The binder covers a largely helical surface of a GCN5-related N-acetyltransferase, of which the sequence here may be a single domain. The surface includes an arginine-rich helix, a leucine-lined patch, a loop with its flanking helices, and the C-terminal end. The binder is an 80-residue minibinder that meets it with two helices. All structures and effects on binding are computed, not measured, and may be mistaken.

Target sequence: MKEIEVIHSIRKFNRNYVRSIGLLEKSFLNTGYSLTESHILYIVKEQGKTTATEINKVLNLDEGYLSRIIKKLISNSILTKEKSKDDKRIFKISLTEKGIKEQQKLDDLSSDSVAGIISHLSLPEQEELAHSFNKIMGLLYGE

Starting binder sequence: NKKEKREQKFWLRLLEALFDALLELRQELQAAAAAVAEDGDADDDDMEEINRDLFDTNQDLLETGNQIKKAKEKMRKQAQ

Modelled complex:
Amino acid sequence: MKEIEVIHSIRKFNRNYVRSIGLLEKSFLNTGYSLTESHILYIVKEQGKTTATEINKVLNLDEGYLSRIIKKLISNSILTKEKSKDDKRIFKISLTEKGIKEQQKLDDLSSDSVAGIISHLSLPEQEELAHSFNKIMGLLYGE
Amino acid sequence: NKKEKREQKFWLRLLEALFDALLELRQELQAAAAAVAEDGDADDDDMEEINRDLFDTNQDLLETGNQIKKAKEKMRKQAQ
């Protein structure tokens, strides 16, 4: 198989999969959050009290764009930002109580979405699919 | 560290896949608009809906494309 044929095959899968998991919808899982906003909430959950710099080590977004998203999430009471008492040049970011609930809701909806996608498969077929994704992770990311 | 660089690369690949899918969606919407324009029985609501979706898709393409470009530039500078 020629390299260009391999590339086209993977791109075809990528386009189909992005669409099948709902990423072309107006909001992520019809929640009103963008994909990027949803991922930021996940990162803040994982990092705990953190900074915009630490969040952006994972996402590598444009700093202005990240700042606008964080401001939006703060204005909606999802995130909170406060100056560090030890260093007033540092702003700490964390989930509010509302933000924790919203992130958990997004996590649950993500699981429900995958369950729906695979629901027409038999259990052996579901296992085969999971093994196939594990193989892909190994080839692409060294799992 | 290696974990952070791997996660950045994963996120970039997701953005690239999303951009590619948005391009395909735009082509489909453009074809739908052309079909509606040729159909004498189509009404204004049909074309208006397609135009709203095209506008949203173009905005998503611009934003996603800008984030891909900046992420690649930052990764290149970090590697130097």
């Amino acid at each position: 198989m020629k390299e260009i044929e391999v590339i086209h095959s993977i791109r075809k899968f990528n386009r189909n999969y992005v669409r099948s998991i709902g990423l072309l919808e107006k909001s992520f899982l019809n929640t009103g959050y963008s994909l990027t906003e949803s991922h930021i909430l996940y990162i803040v959950k994982e990092q705990g009290k953190t900074t915009a710099t630490e969040i952006n080590k994972v996402l590598n977004l444009d700093e202005g764009y990240l700042s606008r998203i964080i401001k939006k999430l703060i204005s909606n009471s999802i995130l909170t930002k406060e100056k560090s008492k030890d260093d007033k040049r540092i702003f700490k970011i964390s989930l509010t109580e509302k933000g924790i609930k919203e992130q958990q809701k997004l996590d649950d909806l993500s699981s429900d979405s995958v369950a729906g996608i695979i629901s027409h498969l038999s259990l052996p077929e579901q296992e085969e699919l999971a093994h196939s994704f594990n193989k892909i992770m190994g080839l692409l990311y060294g799992e | 560290n290696k974990k952070e660089k791997r996660e950045q690369k994963f996120w970039l690949r997701l953005l690239e896949a999303l951009f590619d899918a948005l391009l395909e969606l735009r082509q489909e919407l453009q074809a739908a608009a052309a079909a509606v324009a040729e159909d004498g029985d189509a009404d204004d609501d049909d074309m208006e809906e397609i135009n709203r979706d095209l506008f949203d898709t173009n905005q998503d393409l611009l934003e996603t494309g800008n984030q891909i470009k900046k992420a690649k530039e930052k990764m290149r500078k970090q590697a130097q």

In the starting model, binder W11 on helix 1 rests against target L35, T36, H39 and L59. Further along, binder D20, E24 and E28 form salt bridges with the arginine cluster of target R11, R15 and R19. Helix 2 runs past target N60, L61 and D62. Every mutation is in the binder, and each trial is built on and compared with the current lead, initially the starting design.

Trial 1 combines E7H, E24D and K74R and is predicted to weaken binding. In the lead, binder E7 touches target V58, E24 pairs with target R15 and R19, and K74 hydrogen-bonds to the backbone of target L61. The variant cannot be placed reliably, so its contacts are unknown. The shorter aspartate or the bulkier arginine may fit poorly despite keeping the charge.

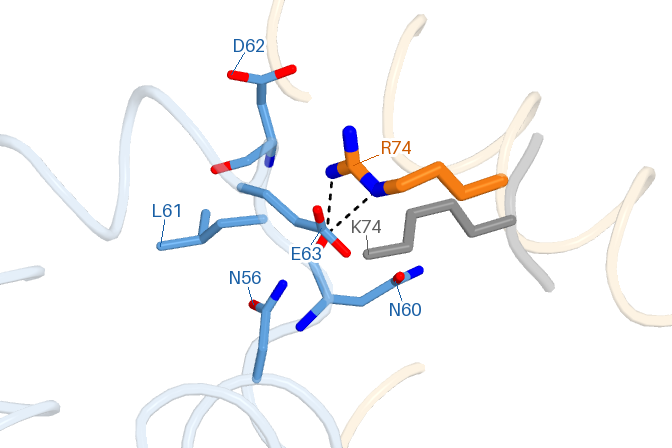
K74R near target N60, L61, D62 and E63, with the old side chain gray, the new one orange and target residues blue. Only one of the repeated predictions is pictured each time, with dashes for its possible hydrogen bonds; the text follows the consensus of the predictions, so the two can differ.

In trial 2, E7M, F10Q and K70T are predicted to strengthen binding greatly. Binder M7 keeps the contact with target V58, and Q10 stays against target Y141. On helix 2, T70 gives up the lysine's salt bridge to target D62 and lies against target L61. Elsewhere, binder Q78 gains a hydrogen bond to target N60. Removing charges beside valine and leucine may help, but no mutation can be credited alone. This variant becomes the current lead.

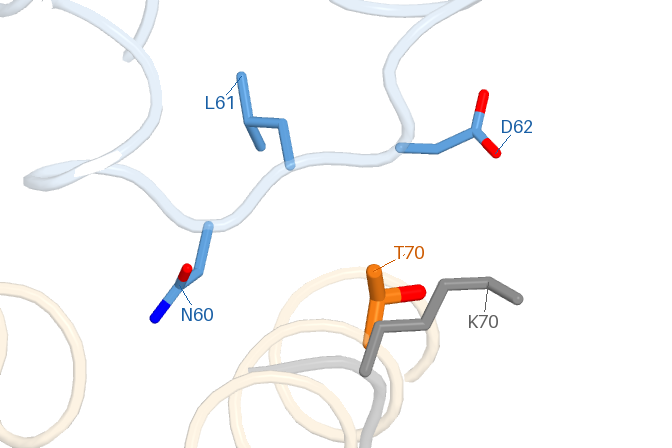
K70T beside target N60, L61 and D62.

Q8E, E28D and Q78N, in trial 3, are predicted to weaken binding sharply. The lead's Q8 hydrogen-bonds to the backbone of target K57, its E28 pairs with target R19, and its Q78 bonds to target N60. No dependable model of the new complex emerges. Glutamate lacks glutamine's hydrogen-bond donor and the other two side chains are shortened, so any of these links could suffer.

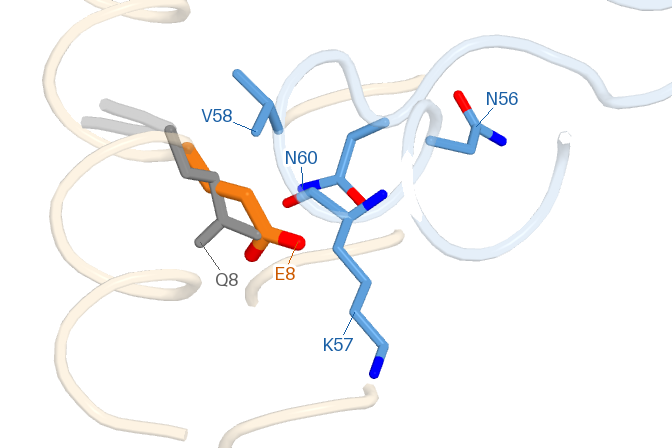
Q8E near target N56, K57, V58 and N60, with the variant overlaid on the lead's pose.

Trial 4 introduces Q10A, D20A and D56E, and predicted binding is much weaker. The variant's position is uncertain, but alanine cannot reproduce the salt bridges from binder D20 to target R11 and R15, and it offers target Y141 less surface than Q10 does. Binder D56, which pairs with target K26, keeps its charge but lengthens. The lost acid is a plausible cause.

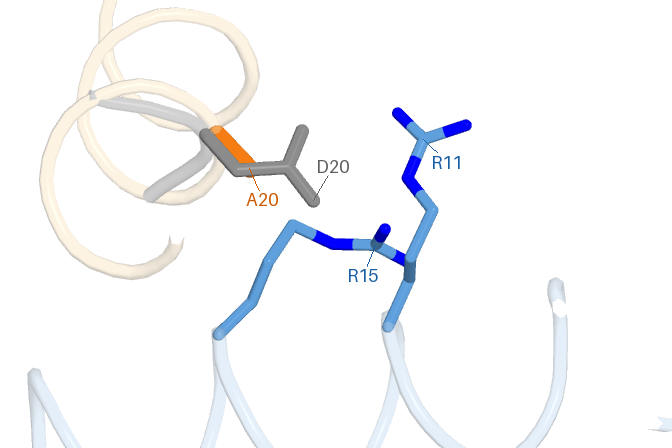
D20A facing target R11 and R15, with the variant superposed on the lead's pose.

With E24D, E28D and K74M, trial 5 is predicted to weaken binding. Binder D24 still pairs with target R15 but no longer with R19, although D28 holds on to that arginine. Binder D20 also loses its bridge to target R15. M74 remains against target N60 but cannot form the lysine's salt bridge with target E63. Thinner charge pairing on both helices may account for the result.

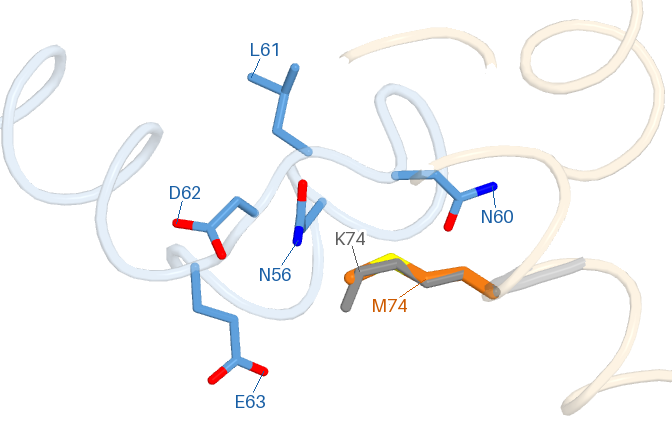
K74M near target N60, L61, D62 and E63.

Weaker binding is also predicted for trial 6, which makes D20E, A71S and K74N. Binder E20 preserves the bridges to target R11 and R15, though nearby binder A21 loses contact with R15. S71, like the alanine before it, only grazes target N60. Binder N74 still touches N60 but lacks the bridge to target E63, a loss shared with trial 5 that suggests a role for the lysine.

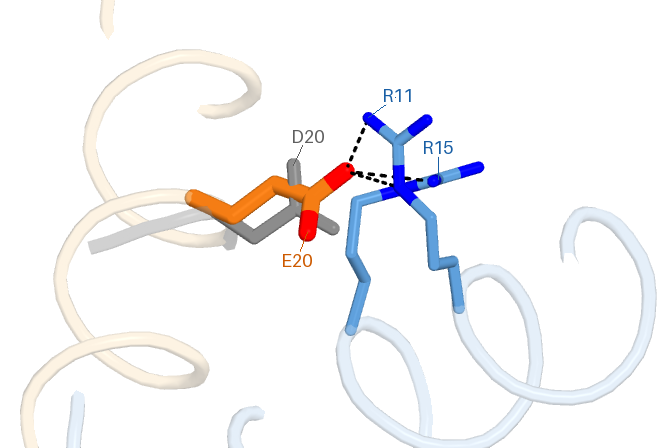
D20E with target R11 and R15.

Trial 7 brings together Q10F, L18I and K74G and is predicted to weaken binding considerably. The change beside target Y141 restores the starting phenylalanine. Binder L18, which lies against target L23, becomes a β-branched residue, and glycine removes the side chain that reaches target N60 and E63. Both replacements are less favorable in a helix, which may matter, but the complex is too uncertain to show what changes.

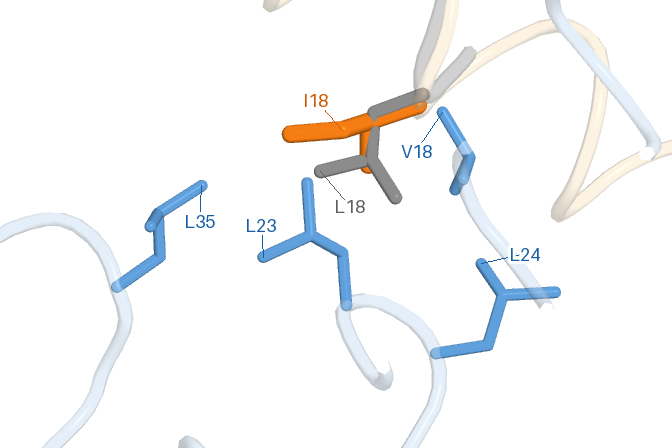
L18I among target V18, L23, L24 and L35.

In trial 8, A17M, A21V and E28D are predicted to weaken binding. Binder M17 adds target V18 to its contact with N14, and V21 adds target R19 to R15, V18 and L24. Meanwhile, binder D28 loses the salt bridge to target R19, and binder L25 slips off target L24. Extra bulk where the alanines sit may hold the helix away, or the shorter acid may be responsible.

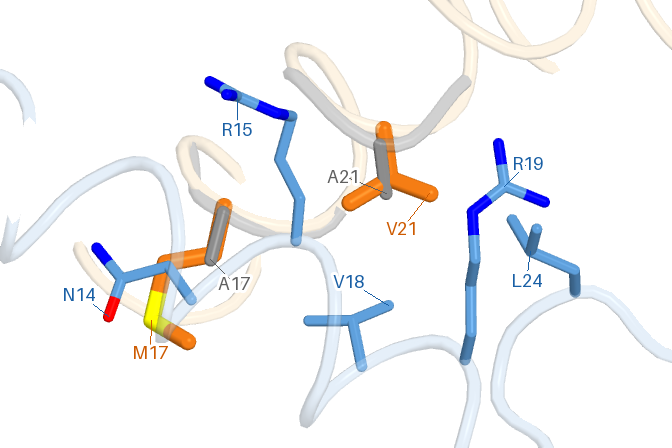
A21V and A17M against target N14, R15, V18, R19 and L24.

A large loss of predicted binding follows R6L, L14P and A21K in trial 9. The lead's R6 pairs with target E143, its L14 touches target L23, and its A21 nestles among target R15, V18 and L24. The variant has no trustworthy placement. Leucine removes a charge pair, proline probably distorts helix 1, and lysine brings a long, positive side chain next to the target's arginines.

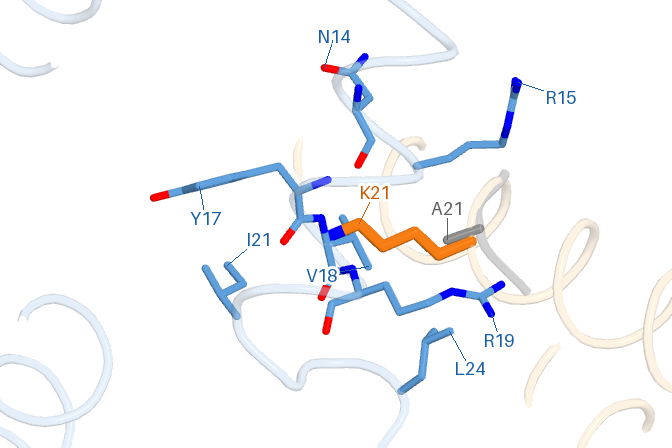
A21K near target R15, V18, R19 and L24, with the variant set onto the lead's pose.

Trial 10 makes A17H, Q67G and A71G, which are predicted to weaken binding markedly. In the lead, A17 sits against target N14, Q67 rests on target L61, and A71 skims target L59 and N60. The new contacts cannot be established. Histidine may crowd the space beside target N14, while glycines one turn apart could loosen helix 2 and leave the target loop less well covered.

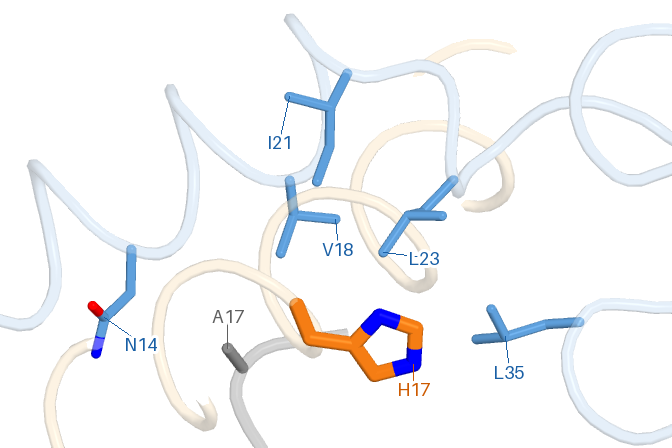
A17H near target N14, V18, L23 and L35, with the variant overlaid on the lead's pose.

R13F, L18Y and Q67E, in trial 11, are predicted to strengthen binding. Binder R13 only brushes target Y141, whereas F13 lies against target N14 and L140. Y18 extends the leucine's contact with target L23 to L24 and L35. E67 stays on target L61 and adds hydrogen bonds to target T36 and Y65, whose hydroxyls suit a carboxylate. Each mutation gains contacts, so all may contribute. The three are carried forward in the new lead.

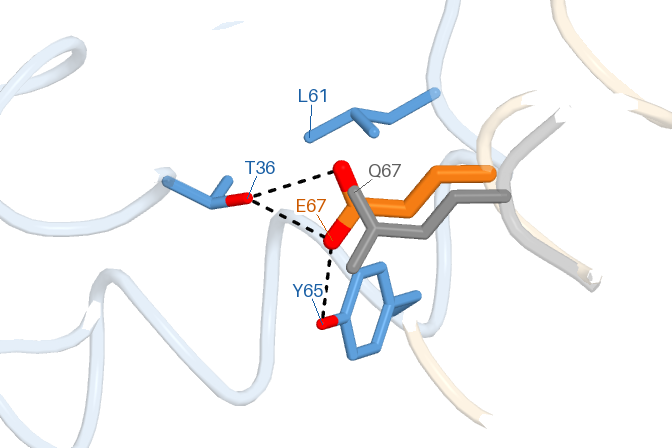
Q67E with target T36, L61 and Y65.

Trial 12, with L25K, E49D and D53W, leaves predicted binding about the same. Binder L25 is only marginally in touch with target R19 and L24, while K25 rests on L24 and hydrogen-bonds to its backbone, to no evident benefit. Binder position 49 makes no lasting contact in either form, and W53 loses the aspartate's faint contact with target K26. These positions appear peripheral, and the lead is retained.

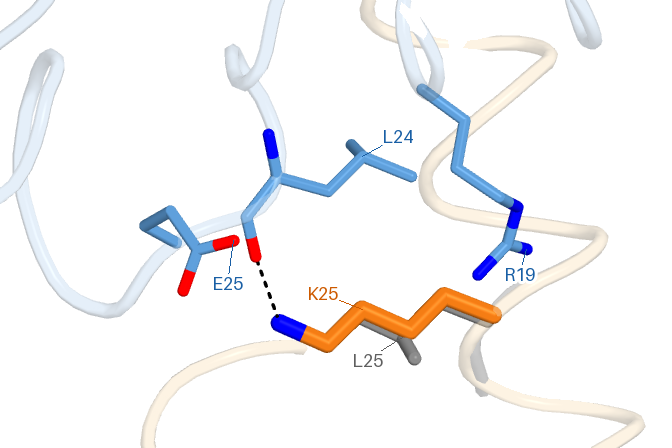
L25K near target R19, L24 and E25.

In trial 13, Q10F, L22F and E63D are predicted to weaken binding. Binder F10 and F22 keep their predecessors' partners, target Y141 and L24 respectively, and binder D63 loses a marginal contact with target Y65. Elsewhere, binder Y18 separates from target L24, and binder R6 from its pairing with target E143. The larger F22 may displace Y18, but the contacts do not settle the cause.

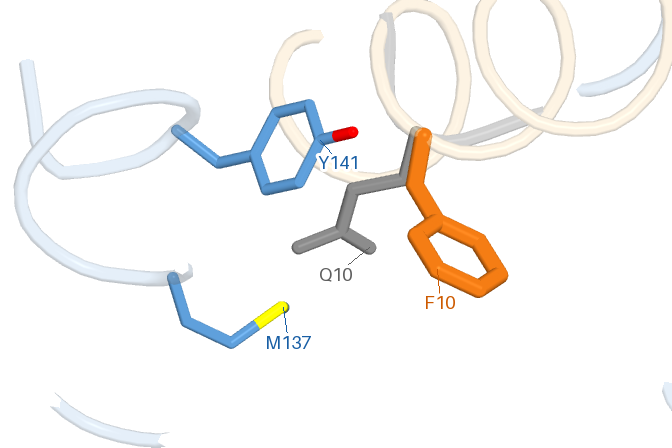
Q10F beside target M137 and Y141.

No appreciable change in binding is predicted for E4I, K9L and D53W in trial 14. Binder I4 keeps the contact with target K57 and removes a negative charge close to target E54. L9 touches target Y141 as the lysine does, and W53 again finds no stable partner. The apparent repulsion between binder E4 and target E54 therefore seems to cost little.

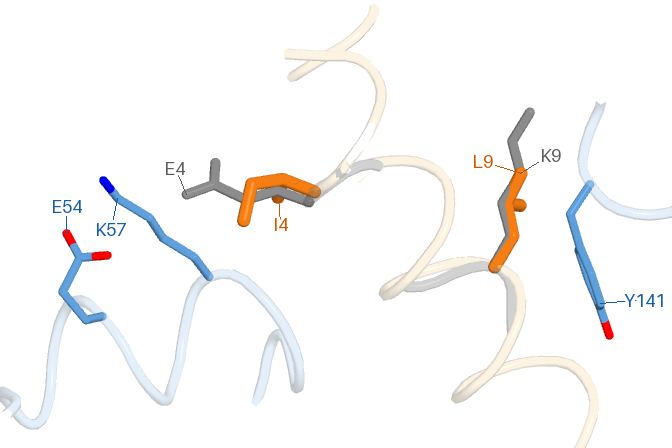
E4I and K9L with target E54, K57 and Y141.

Trial 15 combines M7F, Q8V and D20L and is predicted to weaken binding severely. Binder F7 and V8 both touch target V58, and V8 also meets target N60, but the glutamine's hydrogen bond to the backbone of target K57 is gone. Binder L20 lies against target R11 and R15 without their salt bridges. Nonpolar contact appears a poor substitute for these polar interactions, consistent with trials 3 and 4.

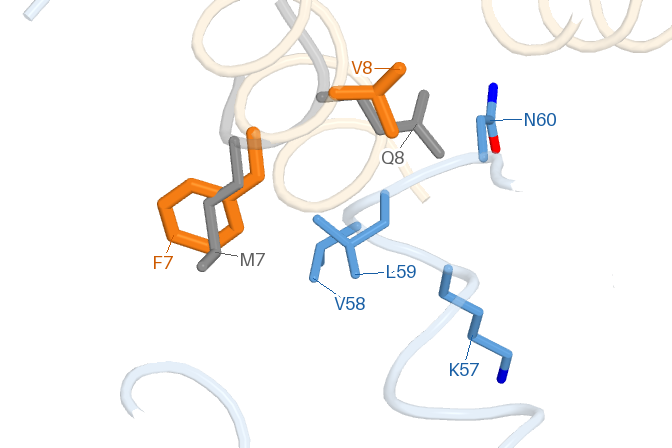
Q8V and M7F near target K57, V58, L59 and N60.

For trial 16, E4I, M7E and E24Q leave predicted binding essentially unchanged. Binder I4 still touches target K57, and the restored E7 still touches target V58. Q24 stays against target R15 but forms no salt bridge with R15 or R19, and binder R6 loses its bridge to target E143. Unless the effects cancel, these bridges are dispensable here, and methionine at binder position 7 is unlikely to explain trial 2 alone.

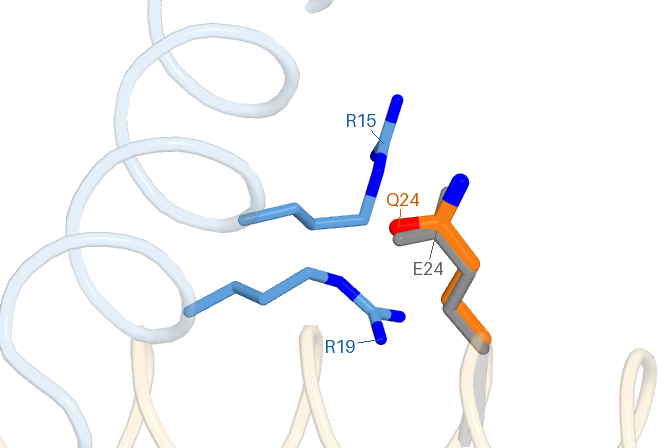
E24Q facing target R15 and R19.

Trial 17 introduces R6K, E28Q and E67P, with weaker binding predicted. Binder K6 keeps contact with target Y141 but not E143, and Q28 trades the salt bridge with target R19 for a hydrogen bond. P67 touches only target L61, losing the bonds to T36 and Y65, and may also bend helix 2. Since the bridge from binder R6 is lost harmlessly in trial 16, the other two mutations are likelier causes.

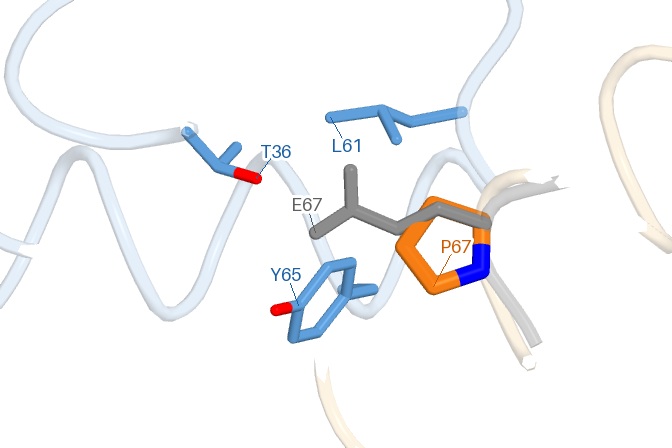
E67P near target T36, L61 and Y65.

The best design overall is that of trial 11, carrying E7M, F10Q, R13F, L18Y, Q67E and K70T. Its interface is modelled with confidence, and it is predicted to bind far more strongly than the starting design.

Final binder sequence: NKKEKRMQKQWLFLLEAYFDALLELRQELQAAAAAVAEDGDADDDDMEEINRDLFDTNQDLLETGNEIKTAKEKMRKQAQ

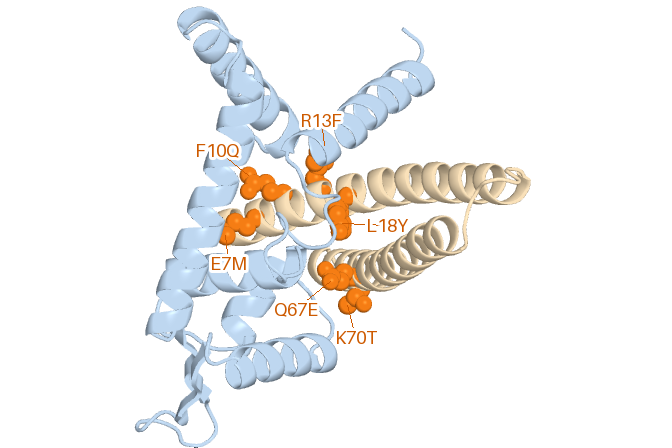
The whole final complex, with the target pale blue, the binder pale orange and side chains that differ from the start as orange spheres.

Because mutations always come in groups, the preferences at single positions are inferences. On helix 1, the predictions favor aromatic side chains at binder positions 13 and 18, covering target L140 and the patch of L23, L24 and L35. Binder W11 is well surrounded but is never varied. Alanines at binder positions 17 and 21 suit the close approach to target N14 and V18, and glutamines at 8 and 10 suit the backbone of target K57 and the ring of Y141. Facing the target's arginines, aspartate is favored at binder position 20 and glutamate at 28, while at 24 length may matter more than charge.

On helix 2, the predictions favor binder E67 accepting hydrogen bonds from target T36 and Y65, T70 beside target L61, and K74 reaching the L61 backbone and target E63. Binder positions 4, 9, 25, 49 and 53 appear tolerant. The changes to avoid are shortening the glutamates that face the arginines, enlarging the close-fitting alanines, replacing binder Q8 or D20 with nonpolar residues, and putting proline or glycine into the contacting helices.